The binder, an antibody Fv, covers a stretch of beta sheet and its neighbouring loops on small ribosomal subunit protein bS6 from Chloroflexota. This surface mixes exposed hydrophobic side chains with charged ones and runs out to the protein's C-terminus.

Target: MRQYELILILQPDLDEETRSGVIERVNTMIIESGGEIIKTDIWGTRQLAYEIQDFREGFYIYMEVSLSPASSTDFSQNLRYIEPIIRYMLIKED

Starting Fv: VH: QVQLVQSGAEVKKPGASVKVSCKAFGYTFTDAGIHWVRQAPGQGLEWVGWILIAVDFTRYAQKFQGRVTMTRDTSISTAYMELSRLRSDDTAVYYCARGDPSISYYVFDYWGQGTMVTVSS VL: DIQMTQSPSSVSASVGDRVTIACQASQSVDDELNWYQQRPGKAPQLLIYKASTLQSGVPSRFSGSGSGTDFTLTINSLQPEDFATYYCQQDDSYPLTFGGGTKLEIK

In silico complex, binder last:
């Protein structure tokens, strides 16, 4: 098991129900991979330094998670099937 | 093709600061990270730190914490490393290197040509 | 910090020889070990990542092996252009660290 920082950028115009559903789906994927959610921090809507999929803003979610290195690749690949997520970054924690 | 082009050589006195630039070509700059690695004359390679371009996230080696700042300007596809309070043992070639997540953020698949920084009294 | 120890520090060999370079980590880095080549006066270039995966465009005479703490770079038919210094690098944990390098000289 290794700790990661997961940064999610969602479409900016989602209602709260849809955003909560995305977070719960990501949480479920982590738990089903044998991982653990350490921390979730909602950063909110921010202007992007660059345009993603015609969006100039994104809704940022910061998470600290524990995943096995073996399962992190499948987890990352499965994130791209969650349509409201316009970008994600999984990086090693200090 | 992927290319990283660095600013020219610098000569500085102890106590000064230096800012080295690294301009990226041939890929989407915001998809990857930029690492900075230095090499003192006749010596090996030393990792200084990195910046994740998409979110302006940085990590520095502890020995540089407090003296180094890594930034980027996505409008011109350029990363920067600024090192302050220079001393003679900071004399080195400073390289920027790309970490692309298609392989790994932490694998340096393309390197800049290097920037010589000389610190002399 | 994870210390990376390379051996030998230098080696002389003839064209066509097989050369082996060792890299040892002070603690397990699993397979998170990369190899770079640096020709004199040039920037390093990636050869191998994740212990054994050859970077695109790197000749097949290069190979990497090992896991945990002990790693090997092998050059199976040494060519004149292989004159360089070789570095291992771990990416298991911060700070990212390099071995001290192995200088390969062609007789």
């Amino acid at each position: 098991m290794r700790q990661y920082e997961l940064i999610l950028i969602l479409q900016p115009d989602l209602d709260e129900e849809t955003r909560s559903g995305v977070i719960e789906r990501v949480n479920t994927m982590i738990i089903e991979s044998g991982g653990e959610i350490i921390k979730t921090d909602i950063w909110g809507t921010r202007q992007l330094a660059y345009e993603i999929q015609d969006f100039r803003e994104g809704f940022y979610i910061y998470m600290e998670v524990s995943l096995s290195p073996a399962s992190s690749t499948d987890f990352s690949q499965n994130l791209r099937y969650i349509e409201p997520i316009i970008r994600y970054m999984l990086i090693k924690e200090d | 093709q992927v290319q990283l082009v660095q600013s020219g050589a610098e000569v500085k006195k102890p106590g000064a600061s230096v800012k080295v630039s690294c301009k990226a070509f041939g890929y989407t700059f915001t998809d990857a990270g930029i690492h900075w690695v230095r090499q003192a004359p006749g010596q090996g390679l030393e990792w200084v730190g990195w910046i994740l371009i998409a979110v302006d996230f940085t990590r520095y080696a502890q020995k540089f914490q407090g003296r180094v700042t890594m930034t980027r300007d996505t409008s011109i596809s350029t990363a920067y490393m600024e090192l302050s309070r220079l001393r003679s043992d900071d004399t080195a070639v400073y390289y920027c290197a790309r970490g692309d997540p298609s392989i790994s953020y932490y694998v340096f698949d393309y390197w800049g040509q290097g920037t010589m920084v000389t610190v002399s009294s | 910090d994870i210390q990376m120890t390379q051996s030998p520090s230098s080696v002389s060999a003839s064209v066509g020889d097989r050369v082996t370079i060792a890299c040892q980590a002070s603690q397990s880095v699993d397979d998170e070990l990369n190899w770079y080549q640096q020709r004199p006066g040039k920037a390093p270039q990636l050869l191998i990542y994740k212990a054994s995966t050859l970077q695109s465009g790197v000749p097949s005479r290069f190979s990497g092996s090992g896991s945990g703490t002990d790693f090997t770079l092998t050059i199976n038919s040494l060519q004149p252009e292989d004159f360089a210094t070789y570095y291992c690098q771990q990416d298991d944990s911060y700070p990212l660290t390099f071995g001290g390098g192995t200088k390969l000289e062609i007789k």

Numbering is sequential along each chain. Binder residues are marked VH or VL, and unmarked residues belong to the target. All structures and outcomes here are computed, and none has been checked by experiment.

The first mutant is VL D91Y, replacing an aspartate that holds K92 through a salt bridge and a backbone hydrogen bond. Predicted binding is essentially unchanged, so the starting design remains the current lead. The tyrosine only grazes K92, which suggests that other residues around this lysine hold it well enough.

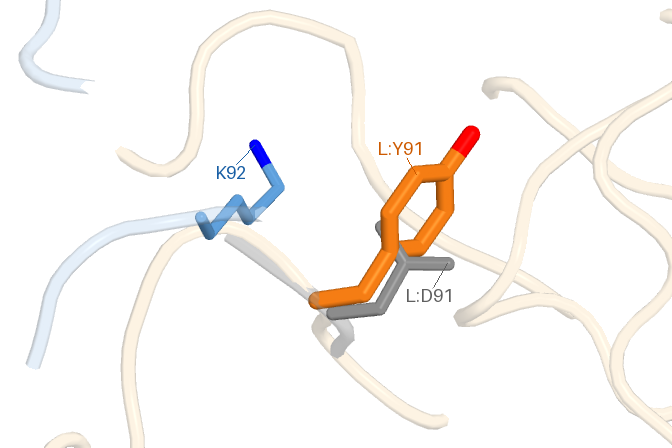
VL D91Y beside target K92, with the old side chain in gray, the new one in orange and the target in blue. Only one of the repeated predictions is pictured each time, with dashes for its possible hydrogen bonds; the text counts only contacts that most of the models share.

VH A54M lengthens a CDR-H2 alanine lying against Y50, R87 and M89. The modelled interaction gets stronger, and this becomes the current lead. Methionine keeps M89 and reaches I9, probably filling hydrophobic space that a methyl group leaves empty.

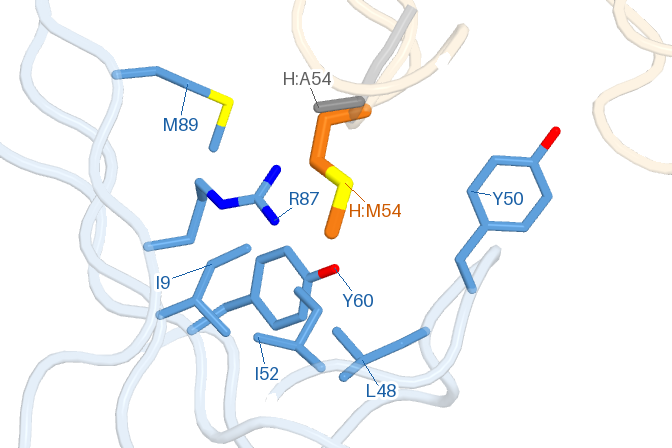
VH A54M among target I9, Y50, R87 and M89.

Next, VH F57S in CDR-H2 is paired with VH Y105F in CDR-H3; both original rings touch I91. Predicted binding is sharply reduced. The serine has no lasting contact, while VH F105 rests on M89. Lost hydrophobic coverage is a plausible cause, though the two effects cannot be separated.

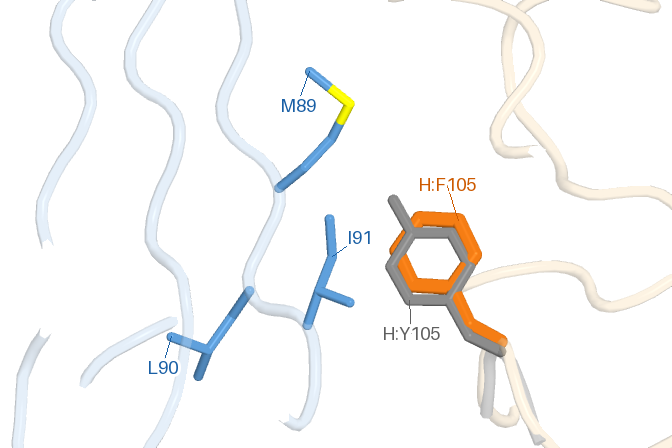
VH Y105F near target M89, L90 and I91.

VH T28I changes a CDR-H1 contact with Y50, and the accompanying VL D92Y changes a CDR-L3 aspartate with a salt bridge and backbone hydrogen bond to R2. The pair outperforms the current lead in silico, and both are carried forward. VH I28 still meets Y50, while VL Y92 keeps the backbone bond and lies against R2. Extra nonpolar contact at either site could explain the gain.

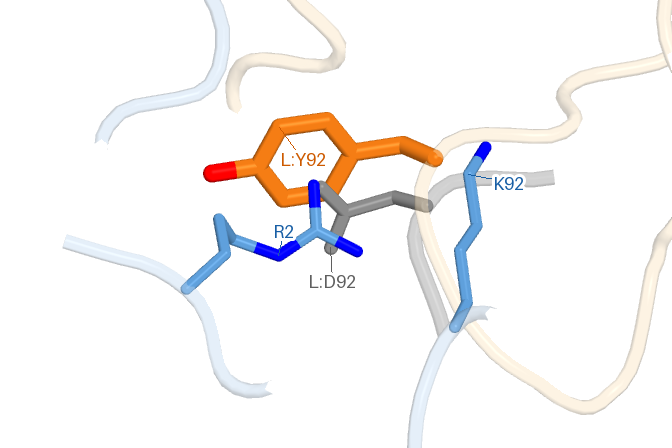
VL D92Y with target R2 and K92.

VH M54L and VL Y92E together replace the methionine on I9 and M89 and the tyrosine on R2. The modelled interaction gets much weaker. Leucine touches I9, R87 and M89, and glutamate adds a salt bridge to the backbone bond with R2, so the contacts offer no clear explanation or culprit.

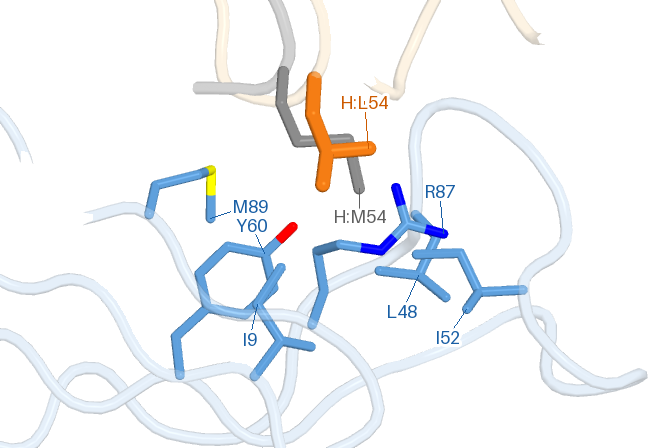
VH M54L among target I9, R87 and M89.

VL Y94K replaces a CDR-L3 tyrosine that hydrogen bonds to the K92 backbone and lies along K92, E93 and D94. It is predicted to be strongly deleterious. Lysine also bonds to the K92 backbone, touches D94 and adds a main-chain bond there, but loses the packing against K92 and E93. Elsewhere, VH M54 takes over from VH I28 at Y50. A flexible chain seems a poor substitute for the broad ring.

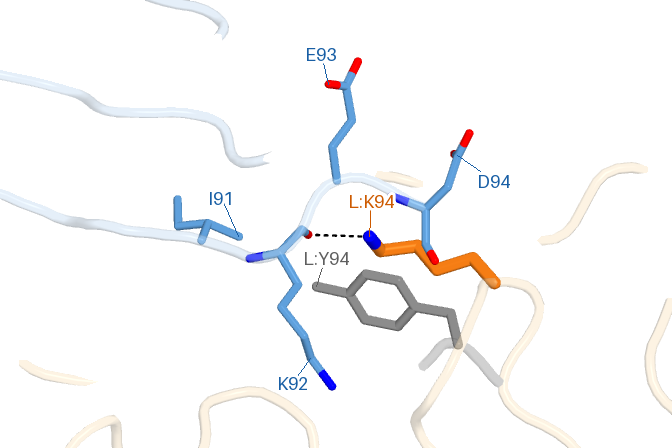
VL Y94K alongside target K92, E93 and D94.

VH Y106F removes the hydroxyl from a CDR-H3 tyrosine that leans on K92 and hydrogen bonds to its backbone. Predicted binding is greatly reduced. The complex cannot be modelled reliably, so the new contacts are unknown, but the lost hydrogen bond is the natural suspect.

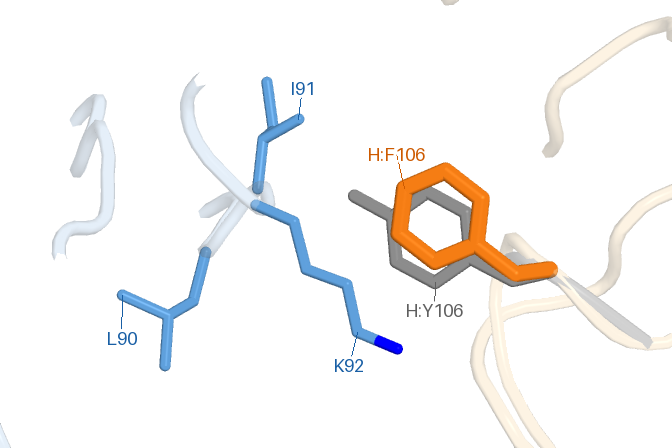
VH Y106F, laid onto the earlier design's pose, near target L90, I91 and K92.

VH L52Y puts a ring where a CDR-H2 leucine spans M89 and I91. This mutant underperforms badly in silico. Tyrosine retains only M89, perhaps because it is too bulky to settle across both.

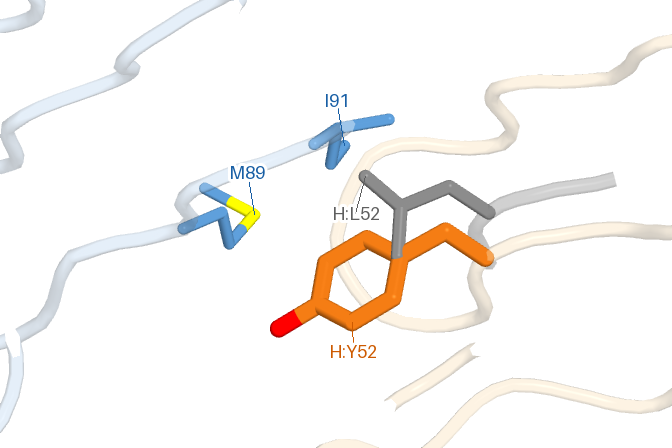
VH L52Y with target M89 and I91.

VL Y94F keeps the ring that lies along K92, E93 and D94 but drops its hydroxyl. The result is a far weaker modelled interaction. Phenylalanine still touches K92 and D94, but loses E93 and the hydrogen bond to the K92 backbone. VH R59 now bonds to that backbone, apparently without compensating. Together with the lysine mutant, this suggests that ring and hydroxyl are both needed.

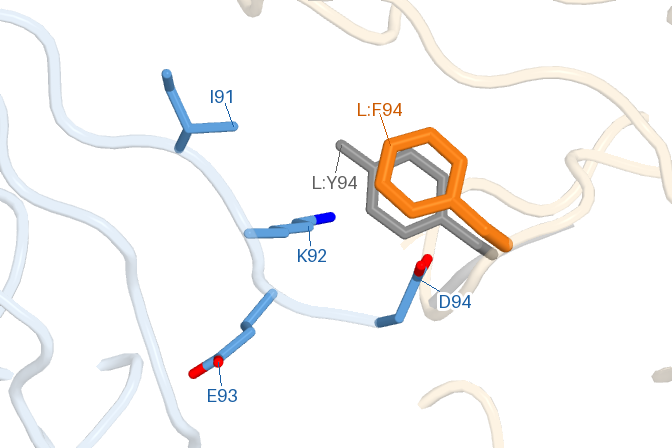
VL Y94F alongside target K92, E93 and D94.

VH F57I replaces a phenylalanine that, in the current lead, sits against I7, W43 and Y62. Predicted binding is improved, and the substitution is kept. Isoleucine contacts I7 and I91, while VH V55 shifts from M89 to W43. A compact, branched hydrophobe may fit the sheet better than a ring while supplying contact that serine cannot.

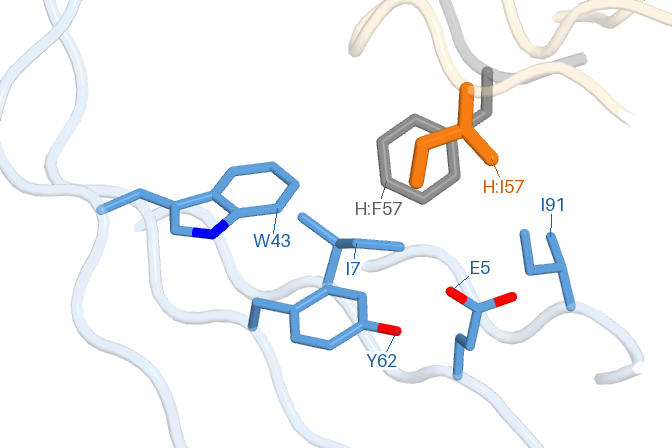
VH F57I among target I7, W43, Y62 and I91.

VH L52A trims the leucine over M89 and I91. The modelled interaction gets weaker. Alanine hardly reaches either residue, and VH Y105 moves from I91 to M89. VH V55 trades Y60 for M89 and VH M54 picks up R87, but this rearrangement probably leaves the gap unfilled.

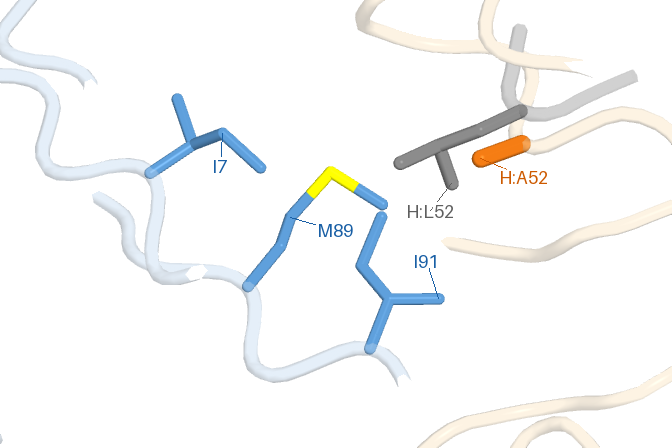
VH L52A near target I7, M89 and I91.

VH L52Y comes up again, replacing the same contact with M89 and I91, now alongside VH I57. It is predicted to be highly deleterious. Tyrosine again loses I91, despite added contacts from VH V55 to M89 and VH R59 to D94. With both smaller and larger residues disfavored, the site appears to select for leucine's size and shape.

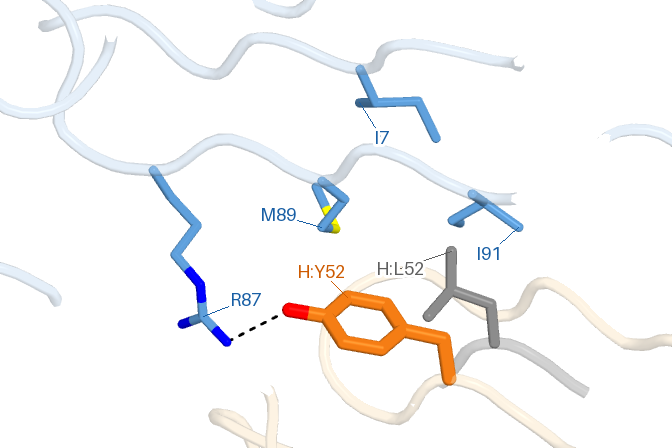
VH L52Y among target I7, R87, M89 and I91.

VH Y106W with VL Y94D replaces both tyrosines that touch K92 and bond to its backbone. Predicted binding is severely reduced, and no trustworthy arrangement of the complex emerges. Neither substitution can be blamed alone, though the result fits the earlier sensitivity of both positions.

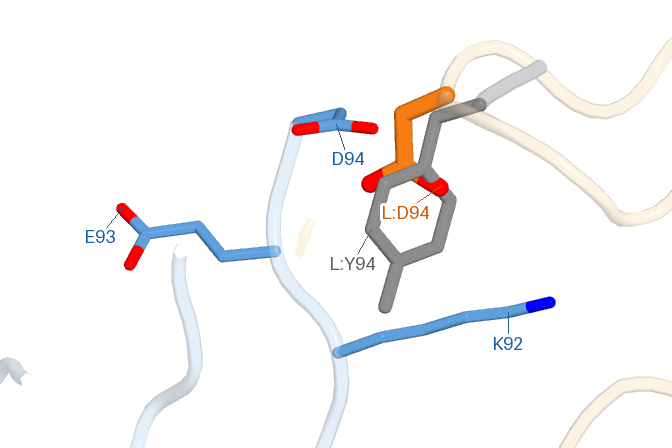
VL Y94D with target K92, E93 and D94.

VH W50M exchanges a CDR-H2 tryptophan resting on I91. The mutant underperforms in silico. Methionine makes no persistent contact, VH I57 loses I7, and VH V55 leaves W43 and Y60 for M89. The indole may both cover I91 and brace the rest of the loop.

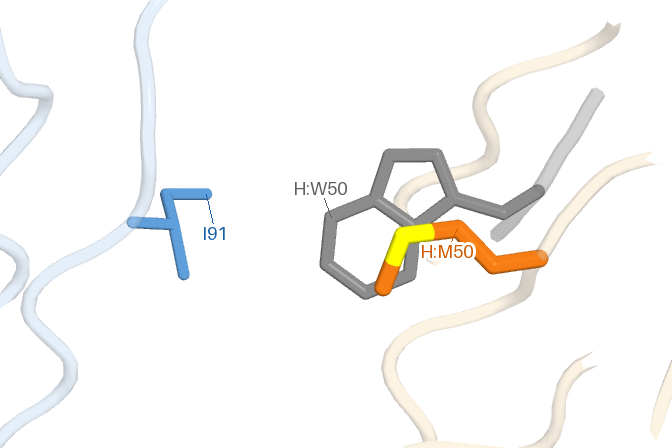
VH W50M beside target I91.

VL Y92D returns the tyrosine lying against R2 to aspartate. The change is predicted to be neutral, and tyrosine stays. The backbone bond persists, and aspartate forms a salt bridge with R2 as VL E32 loses its own, possibly an even trade. This hints that VH T28I supplied the earlier paired gain.

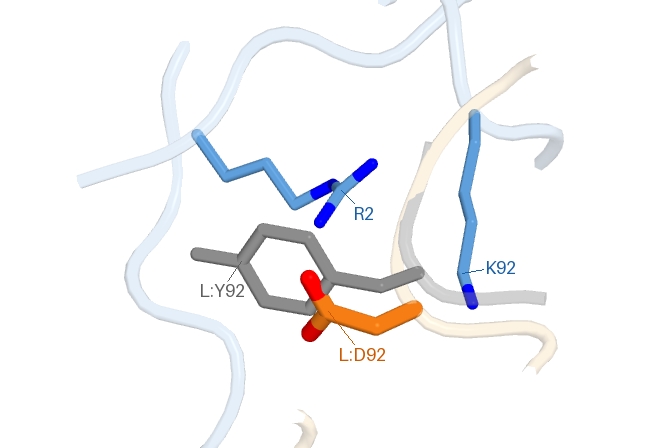
VL Y92D with target R2 and K92.

VH T30A shortens a CDR-H1 threonine touching Y50. The modelled interaction gets stronger, making this the current lead. Alanine keeps that contact and VH D31 now settles against Y50 too, while VH V55 regains M89 and VH R59 meets D94. The smaller side chain may let the loop sit closer.

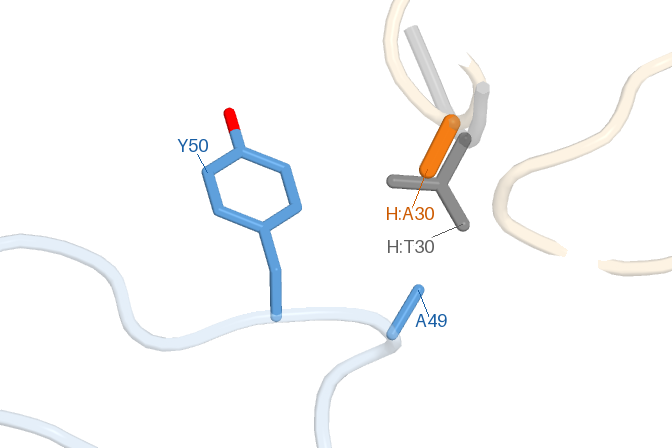
VH T30A next to target A49 and Y50.

VL Y92D is then tested in this background, again replacing the ring against R2. Predicted binding is about the same, so the current lead stands. Aspartate keeps the backbone bond and forms a salt bridge, suggesting that charge pairing and ring contact serve about equally here.

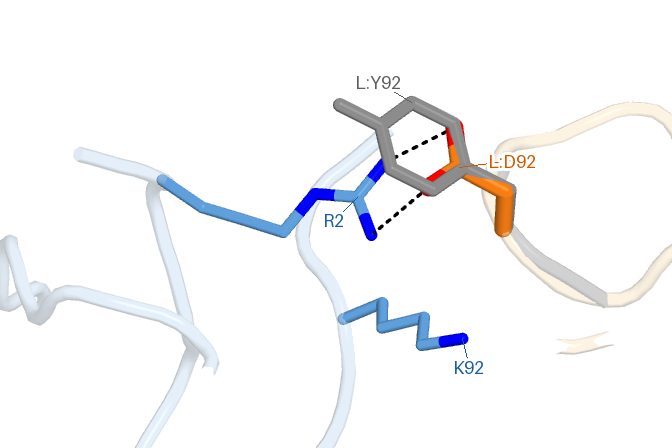
VL Y92D beside target R2 and K92.

The best design overall carries VH T28I, T30A, A54M and F57I plus VL D92Y. It far outperforms the start in silico, and its interface is modelled with confidence.

Final Fv: VH: QVQLVQSGAEVKKPGASVKVSCKAFGYIFADAGIHWVRQAPGQGLEWVGWILIMVDITRYAQKFQGRVTMTRDTSISTAYMELSRLRSDDTAVYYCARGDPSISYYVFDYWGQGTMVTVSS VL: DIQMTQSPSSVSASVGDRVTIACQASQSVDDELNWYQQRPGKAPQLLIYKASTLQSGVPSRFSGSGSGTDFTLTINSLQPEDFATYYCQQDYSYPLTFGGGTKLEIK

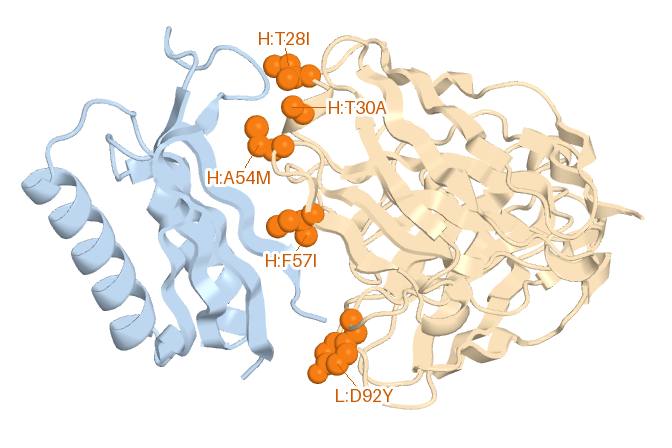
The whole final complex, with the target in pale blue, the binder in pale orange and side chains that differ from the start as orange spheres.

Against this target, the predictions favor a closely fitted hydrophobic CDR-H2 over I7, I9, M89 and I91: tryptophan at VH 50, leucine at VH 52, methionine at VH 54 and isoleucine at VH 57. They also strongly favor tyrosines at VH 106 and VL 94, each offering a ring for packing and a hydrogen bond to the K92 backbone. Near Y50, they prefer a small residue at VH 30 and probably isoleucine at VH 28.

Salt bridges to R2, E5, R87 and K92 surround this core, but aspartate and tyrosine fare alike at VL 91 and VL 92, so charge looks optional at those positions. The changes to avoid, on these predictions, are removing the hydroxyl from VH Y106 or VL Y94, shrinking or enlarging VH L52, giving up the ring of VH W50 and, less certainly, placing a small polar residue at VH 57.